# Mutational analysis of a minibinder against a Phage-Barnase-EndoU-ColicinE5/D-RelE like nuclease 2 domain-containing protein

Target sequence: MDTVISVDGVPIRLTEERWFHIVENLDDMAGHYDDVLETVADPDLVLPGYRGSLIAVRNYGRKRYLFAIYRQVSCDDGFVITAYFDSKINRKRAIWKKT

Starting binder sequence: SAFKNLANALKATVAKLPDGEYKAEDLSDKDKEELKKLIKEFFKSEGIEIKAEIEDMLIAYFDRKLINAGYPPHLVNKMMQVFEIVLKEIIKNQ

Every structure and every effect on binding reported here comes from computation, not from experiment.

## 1. D56→S and M80→A

The pair D56→S and M80→A in the binder is predicted to weaken binding to the target. D56, in binder helix 3, forms a salt bridge with target R18 and rests against target I81, whereas the neutral serine hardly reaches either. In helix 4, alanine still meets target Y50, as methionine does. The lost charge pair and the smaller hydrophobic side chain may both contribute, and the starting design is retained.

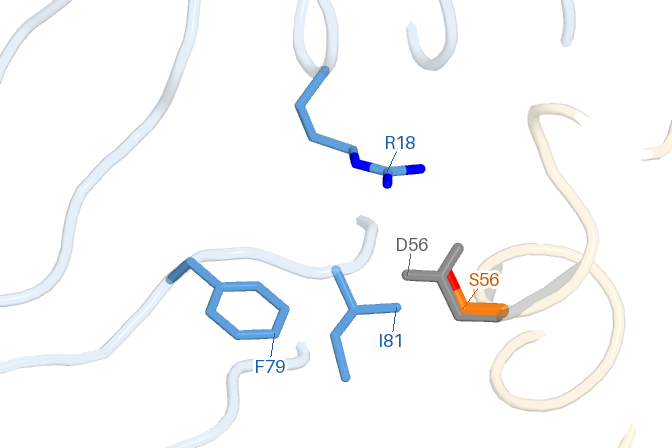
D56→S beside target R18, F79 and I81, with the old side chain in gray, the new one in orange and target residues in blue. In every panel, a dashed line is a polar contact in that particular model; a bond that most other predictions lack is treated as absent in the text.

## 2. D56→T and A60→L

With D56→T and A60→L, the binder is expected to hold the target more loosely. Threonine keeps the contact with target I81 but not the salt bridge to R18. Leucine extends beyond alanine's partner, target I69, to S53 and I81, while binder M57 loses target R18 and I81. The leucine may therefore crowd its neighbor, although the missing charge could also explain the result. Neither mutation is kept.

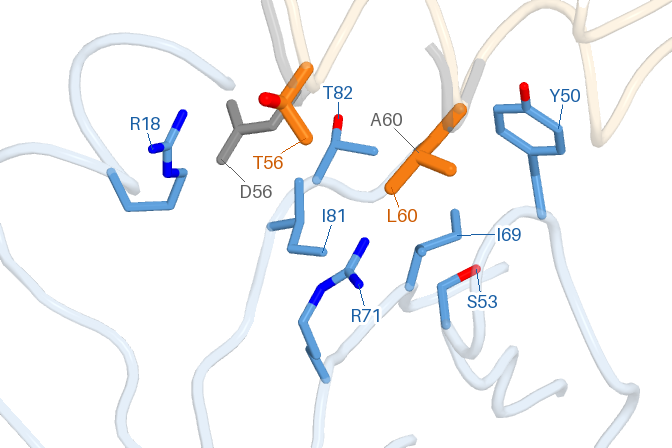
A60→L and D56→T among target residues including R18, S53, I69 and I81.

## 3. K51→R and E84→K

After K51→R and E84→K, the binder is predicted to bind far more loosely. In the starting design, binder K51 pairs with target E24, and binder E84 hydrogen-bonds to target Y50 and pairs with target R51. The variant cannot be placed reliably on the target and is discarded. Repulsion between the new lysine and target R51 is a plausible but unproven cause.

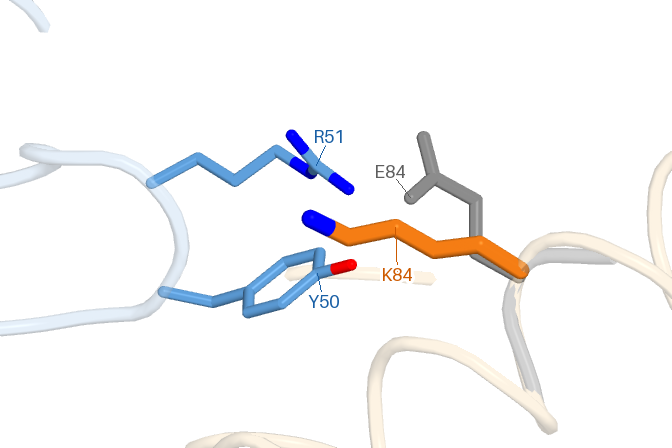
E84→K near target Y50 and R51, with the variant laid onto the earlier design's pose.

## 4. M57→D and I59→V

Introducing M57→D and I59→V into binder helix 3 greatly weakens predicted binding. M57 lies among target R18, H21, I22, I81 and T82, and I59 leans on target Y50. The variant has no dependable binding geometry and is not kept. Burying a carboxylate in methionine's partly hydrophobic site is probably costly, though the shorter valine may also matter.

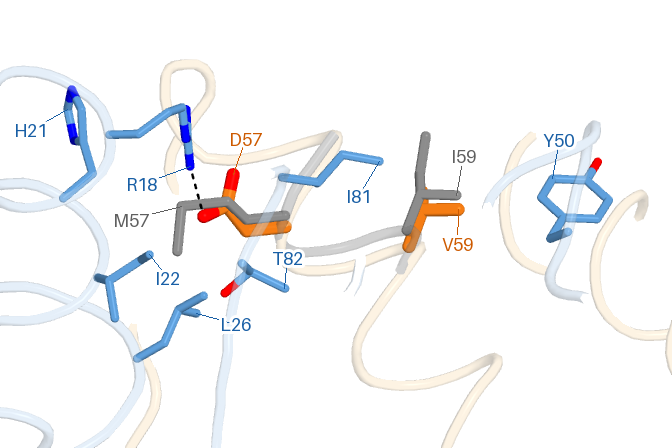
M57→D and I59→V with target residues including H21, I22, Y50 and I81.

## 5. K4→N and I67→E

With K4→N and I67→E, the binder is modelled to bind the target more tightly. Position 4, in helix 1, makes no lasting target contact as either residue. In helix 3, I67 lies against target R93 and hydrogen-bonds through its backbone to target N90. Glutamate keeps the R93 contact and adds a salt bridge to it, which suggests a benefit from charge pairing, although this variant does not separate the two mutations. Both are carried forward.

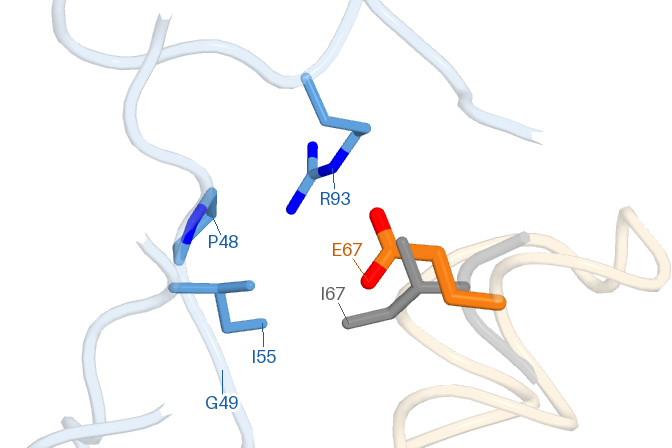
I67→E with target P48, G49, I55 and R93.

## 6. P73→A

After P73→A, the binder is expected to bind tighter. Both proline and alanine touch target R93 from helix 4. Elsewhere, binder I48 regains a contact with target L26, and binder R64 reaches target L47 and the backbone of N90, while binder N68 loses a hydrogen bond to target D86. Removing the rigid proline ring may let the helices settle differently. This variant becomes the best design so far.

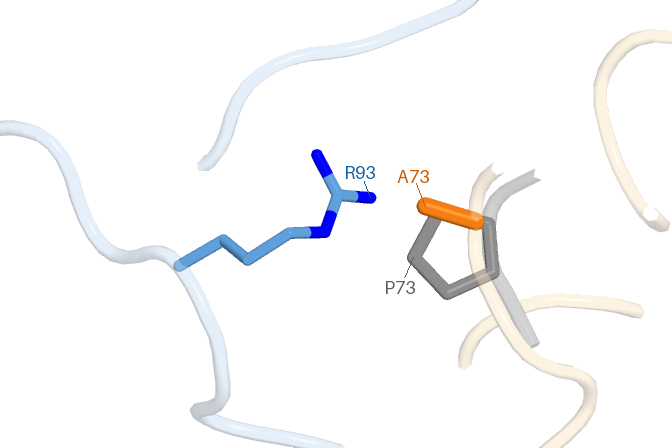
P73→A beside target R93.

## 7. E21→W and A60→I

Combining E21→W and A60→I in the binder is computed to weaken binding substantially. The loop residue E21 forms a salt bridge with target R51, whereas tryptophan finds no stable partner. Isoleucine at 60 keeps target I69 and adds Y50, but binder D63 loses its hydrogen bond to the Y50 backbone, and binder Y61 leaves target Y84. The added bulk may displace helix 3, compounding the change in the loop. Both mutations are dropped.

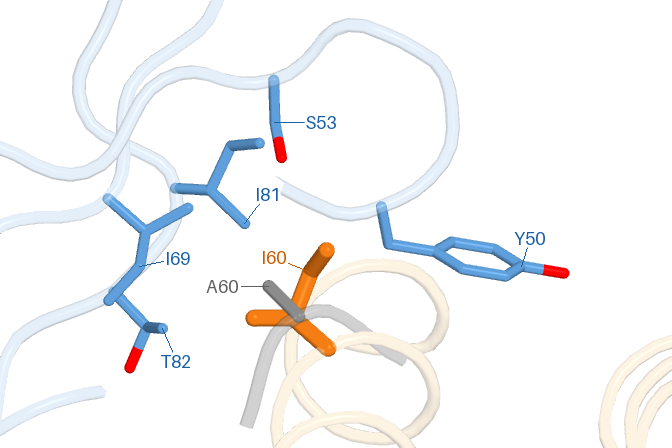
A60→I with target Y50, S53, I69, I81 and T82.

## 8. E67→I

With the reversion E67→I, the binder is predicted to bind the target much more loosely. The backbone hydrogen bond to target N90 survives, but the salt bridge to target R93 gives way to simple packing. Binder R64, one helical turn away, also leaves target L47 and pairs with target D86. Glutamate thus appears valuable in this setting, perhaps because it offsets the charge of the two arginines. The best design so far keeps E67.

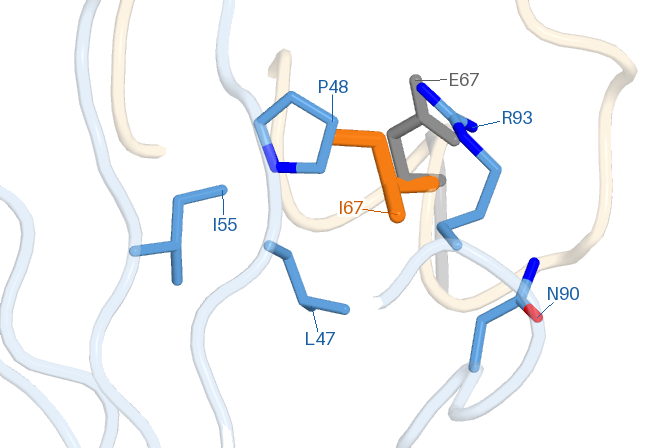
E67→I with target L47, P48, I55, N90 and R93.

## 9. F43→Y

After F43→Y, the modelled binder binds more loosely. Neither ring makes a persistent target contact from this position in helix 2, so direct contacts do not explain the result. Binder R64 loses target L47 and N90, and binder N68 no longer packs against target I89, which may reflect an indirect shift in the fold. F43 stays.

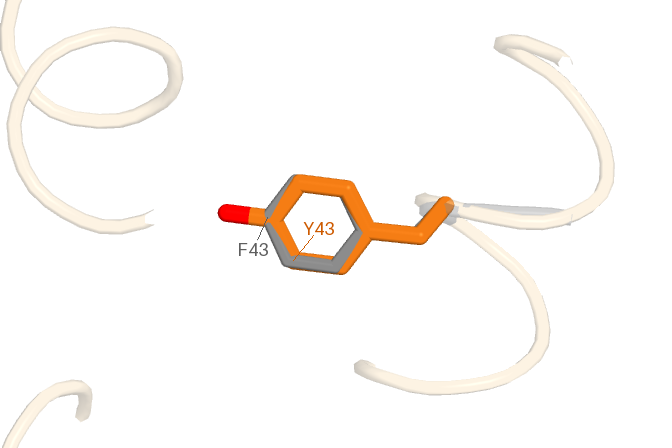
F43→Y, with no target residue close enough to be drawn.

## 10. E84→M

E84→M in the binder is predicted to weaken binding markedly. Methionine lies against target Y50 and R51 but does not reproduce glutamate's hydrogen bond to Y50. Binder Q81 also loses that tyrosine, and the salt bridge from binder E21 to target R51 disappears. This patch seems to need a polar, preferably acidic, partner in helix 4, and E84 is retained.

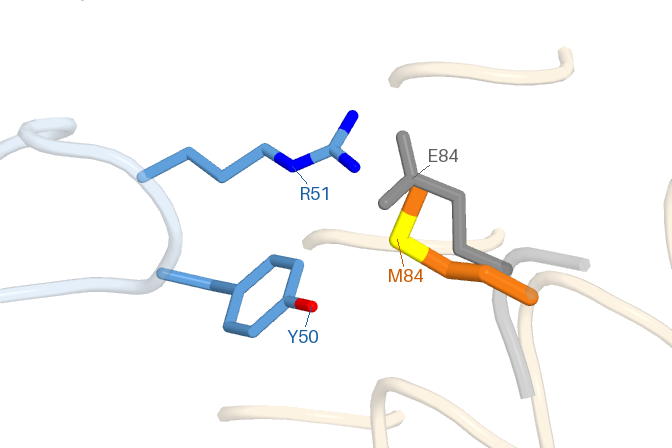
E84→M beside target Y50 and R51.

## 11. I59→R

With I59→R, the binder is expected to hold the target far more loosely. Isoleucine offers a hydrophobic surface to target Y50, while arginine settles on no target residue. Binder E21 again loses target R51. The mutation probably both removes useful packing and brings positive charge toward an already basic target loop. It is not kept.

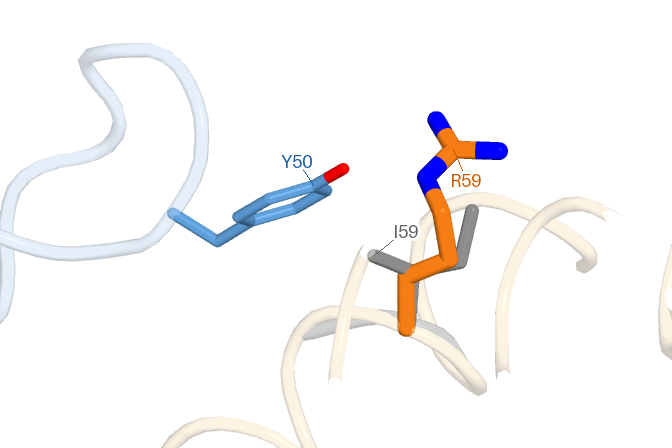
I59→R beside target Y50.

## 12. M57→F and A60→K

After M57→F and A60→K, predicted binding is much looser. In the best design so far, the flexible M57 fits among target H21, I22, I81 and T82, and the small A60 sits against target I69. No trustworthy pose emerges for the variant, which is discarded. A rigid ring and a long charged chain may each be difficult to accommodate here.

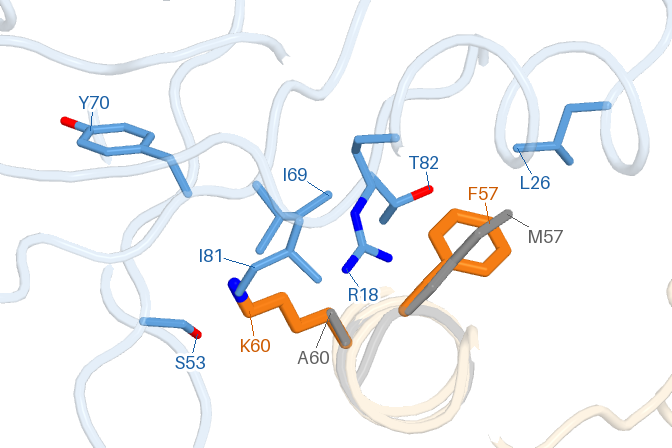
M57→F and A60→K laid onto the earlier design's pose, near target residues including R18, I69, I81 and T82.

## 13. E21→I

E21→I in the binder sharply weakens computed binding. The salt bridge to target R51 is lost, and isoleucine makes no regular contact in its place. Binder Q81 also leaves target Y50, and binder R64 leaves target L47 and N90. A hydrophobic residue seems poorly suited to this loop, though the cost may lie in these wider changes more than in the bridge itself. E21 stays.

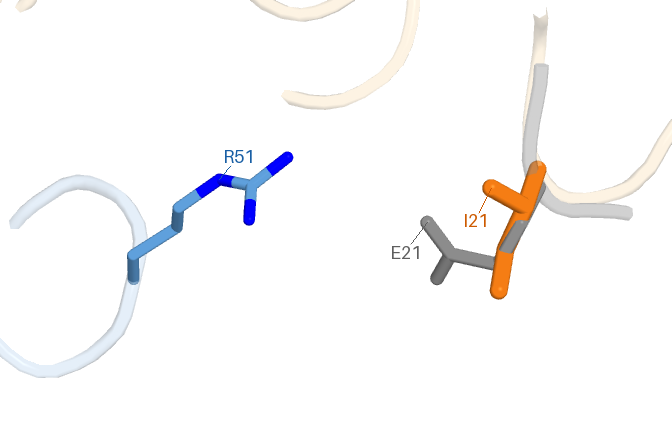
E21→I beside target R51.

## 14. I48→Y and Y61→A

With I48→Y and Y61→A, the binder is predicted to bind about as tightly as the best design so far. Tyrosine at loop position 48 keeps isoleucine's contact with target N25 but not with L26. Alanine at 61 gives up the ring's packing against target L26 and Y84. Either those contacts contribute little, or new hydrogen bonds compensate, from binder R64 to target Y84 and from binder N68 to target D86. The variant is not adopted.

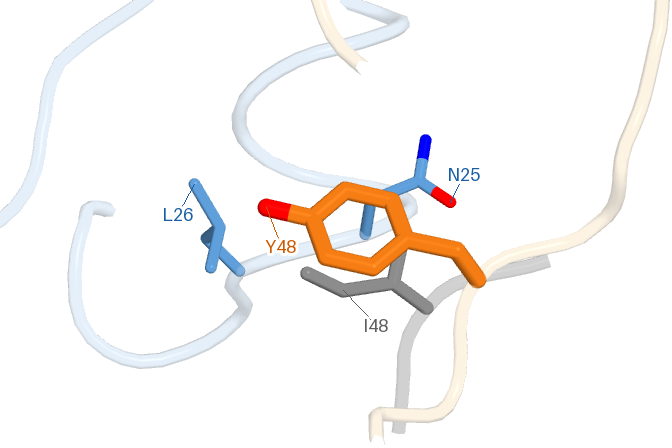
I48→Y beside target N25 and L26.

## 15. E21→D and N77→K

After E21→D and N77→K, the binder is expected to bind far more loosely. Aspartate keeps the charge but is one methylene shorter, and the bridge to target R51 does not form. Position 77, in helix 4, only grazes target Y50 as either residue. As in variant 13, binder Q81 and R64 lose contacts. The penalty cannot be assigned to one mutation, and neither is kept.

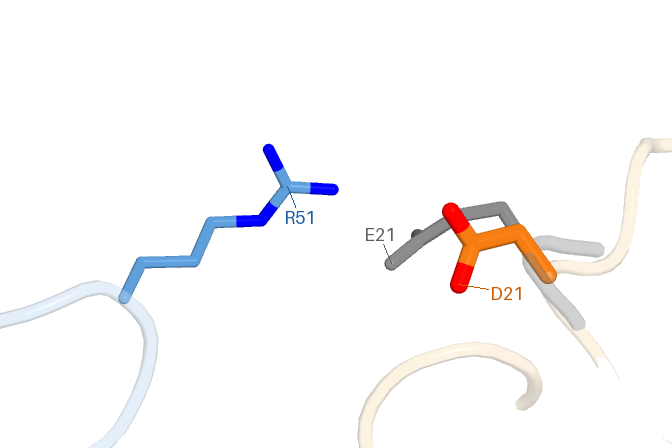
E21→D beside target R51.

## 16. E21→D and I54→L

The pair E21→D and I54→L in the binder leaves predicted binding essentially as it is. Leucine preserves the loop's contact with target H21, while two salt bridges vanish: binder position 21 to target R51, and binder K51 to target E24. Neither bridge therefore seems indispensable. The contrast with variant 15 suggests that N77→K is harmful there or that I54→L compensates here. The best design so far is unchanged.

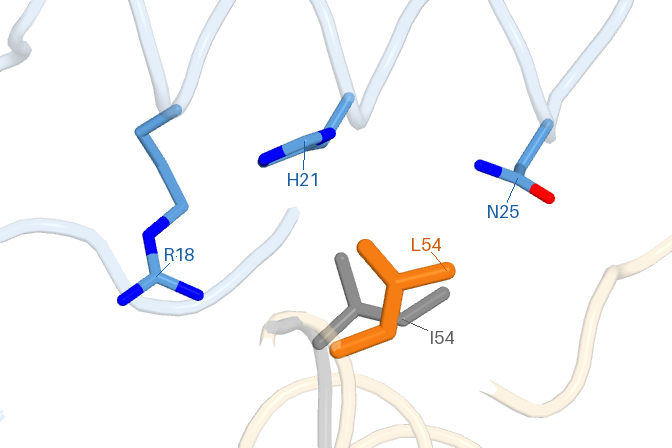
I54→L with target R18, H21 and N25.

## 17. Y61→K and E67→I

With Y61→K and E67→I, the binder is modelled to bind the target much more loosely. Lysine does not replace the tyrosine's packing against target L26 and Y84, and isoleucine, lacking the salt bridge, scarcely reaches target R93. Because E67→I alone carries a large penalty in variant 8, the lysine's share is uncertain. Both mutations are dropped.

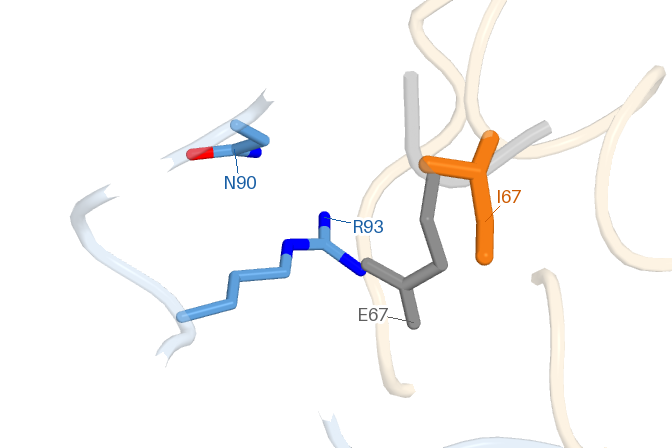
E67→I beside target N90 and R93.

## 18. R64→T and E67→I

After R64→T and E67→I, the binder is predicted to bind tighter. Threonine keeps arginine's contacts with target I55, F67 and Y84, but not those with L47 and N90. Binder I67 packs against target R93 without a salt bridge and retains the backbone hydrogen bond to target N90.

This variant differs from variant 8 only by R64→T, so threonine accounts for the turnaround. A compact, neutral residue may suit the hydrophobic patch better than arginine and remove the need for a balancing charge at 67. Both mutations are kept.

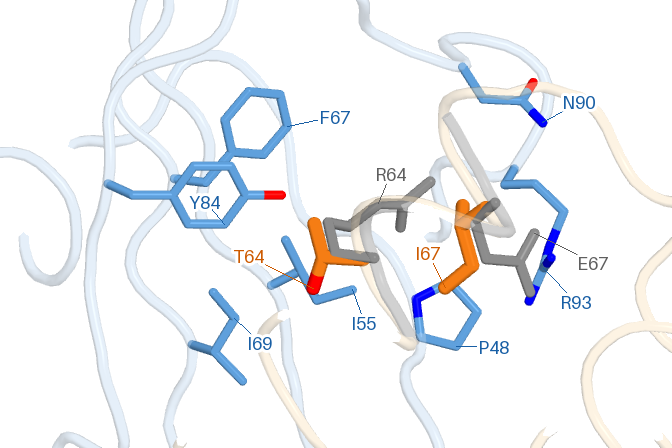
R64→T and E67→I with target residues including I55, F67, Y84, N90 and R93.

## The final design and the target's preferences

Variant 18 is the best design overall and is predicted to bind far better than the start, with a confidently modelled interface. It carries K4→N, R64→T and P73→A, position 67 having returned to isoleucine.

Final binder sequence: SAFNNLANALKATVAKLPDGEYKAEDLSDKDKEELKKLIKEFFKSEGIEIKAEIEDMLIAYFDTKLINAGYPAHLVNKMMQVFEIVLKEIIKNQ

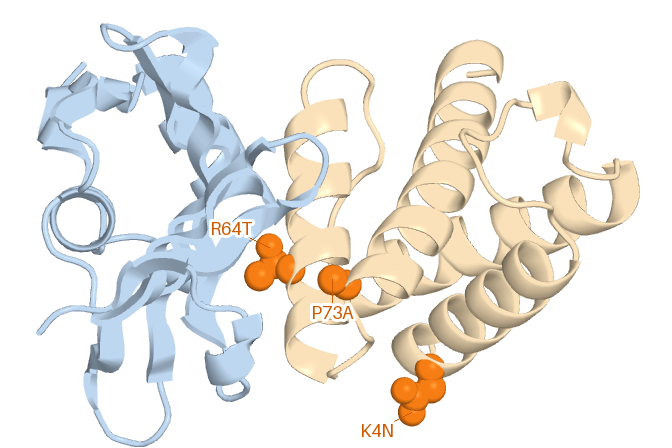
The whole final complex, with the target in pale blue, the binder in pale orange and the side chains that differ from the start as orange spheres.

The predictions favor a binder whose helix 3 lies closely against the target's strands. They prefer a flexible hydrophobic methionine at 57, a small alanine at 60 and a compact threonine at 64, although the evidence for 57 and 60 comes only from paired mutations. Polar contacts flank this core: binder D56 pairs with target R18, binder K65 pairs with target D86, and binder D63 and N68 hydrogen-bond to the target backbone. At binder position 67, glutamate is favored alongside R64, whereas isoleucine serves well alongside T64.

Around target Y50 and R51, the predictions favor a binder with hydrophobic I59 and glutamates at 84 and 21, though aspartate at 21 is tolerated together with L54. Alanine is preferred to proline at binder position 73, and phenylalanine to tyrosine at 43. The changes to avoid, on this computed evidence, are charge or extra bulk at binder positions 57 and 60, positive charge facing the target's Y50–R51 loop, and hydrophobic replacements for the binder glutamates beside that loop.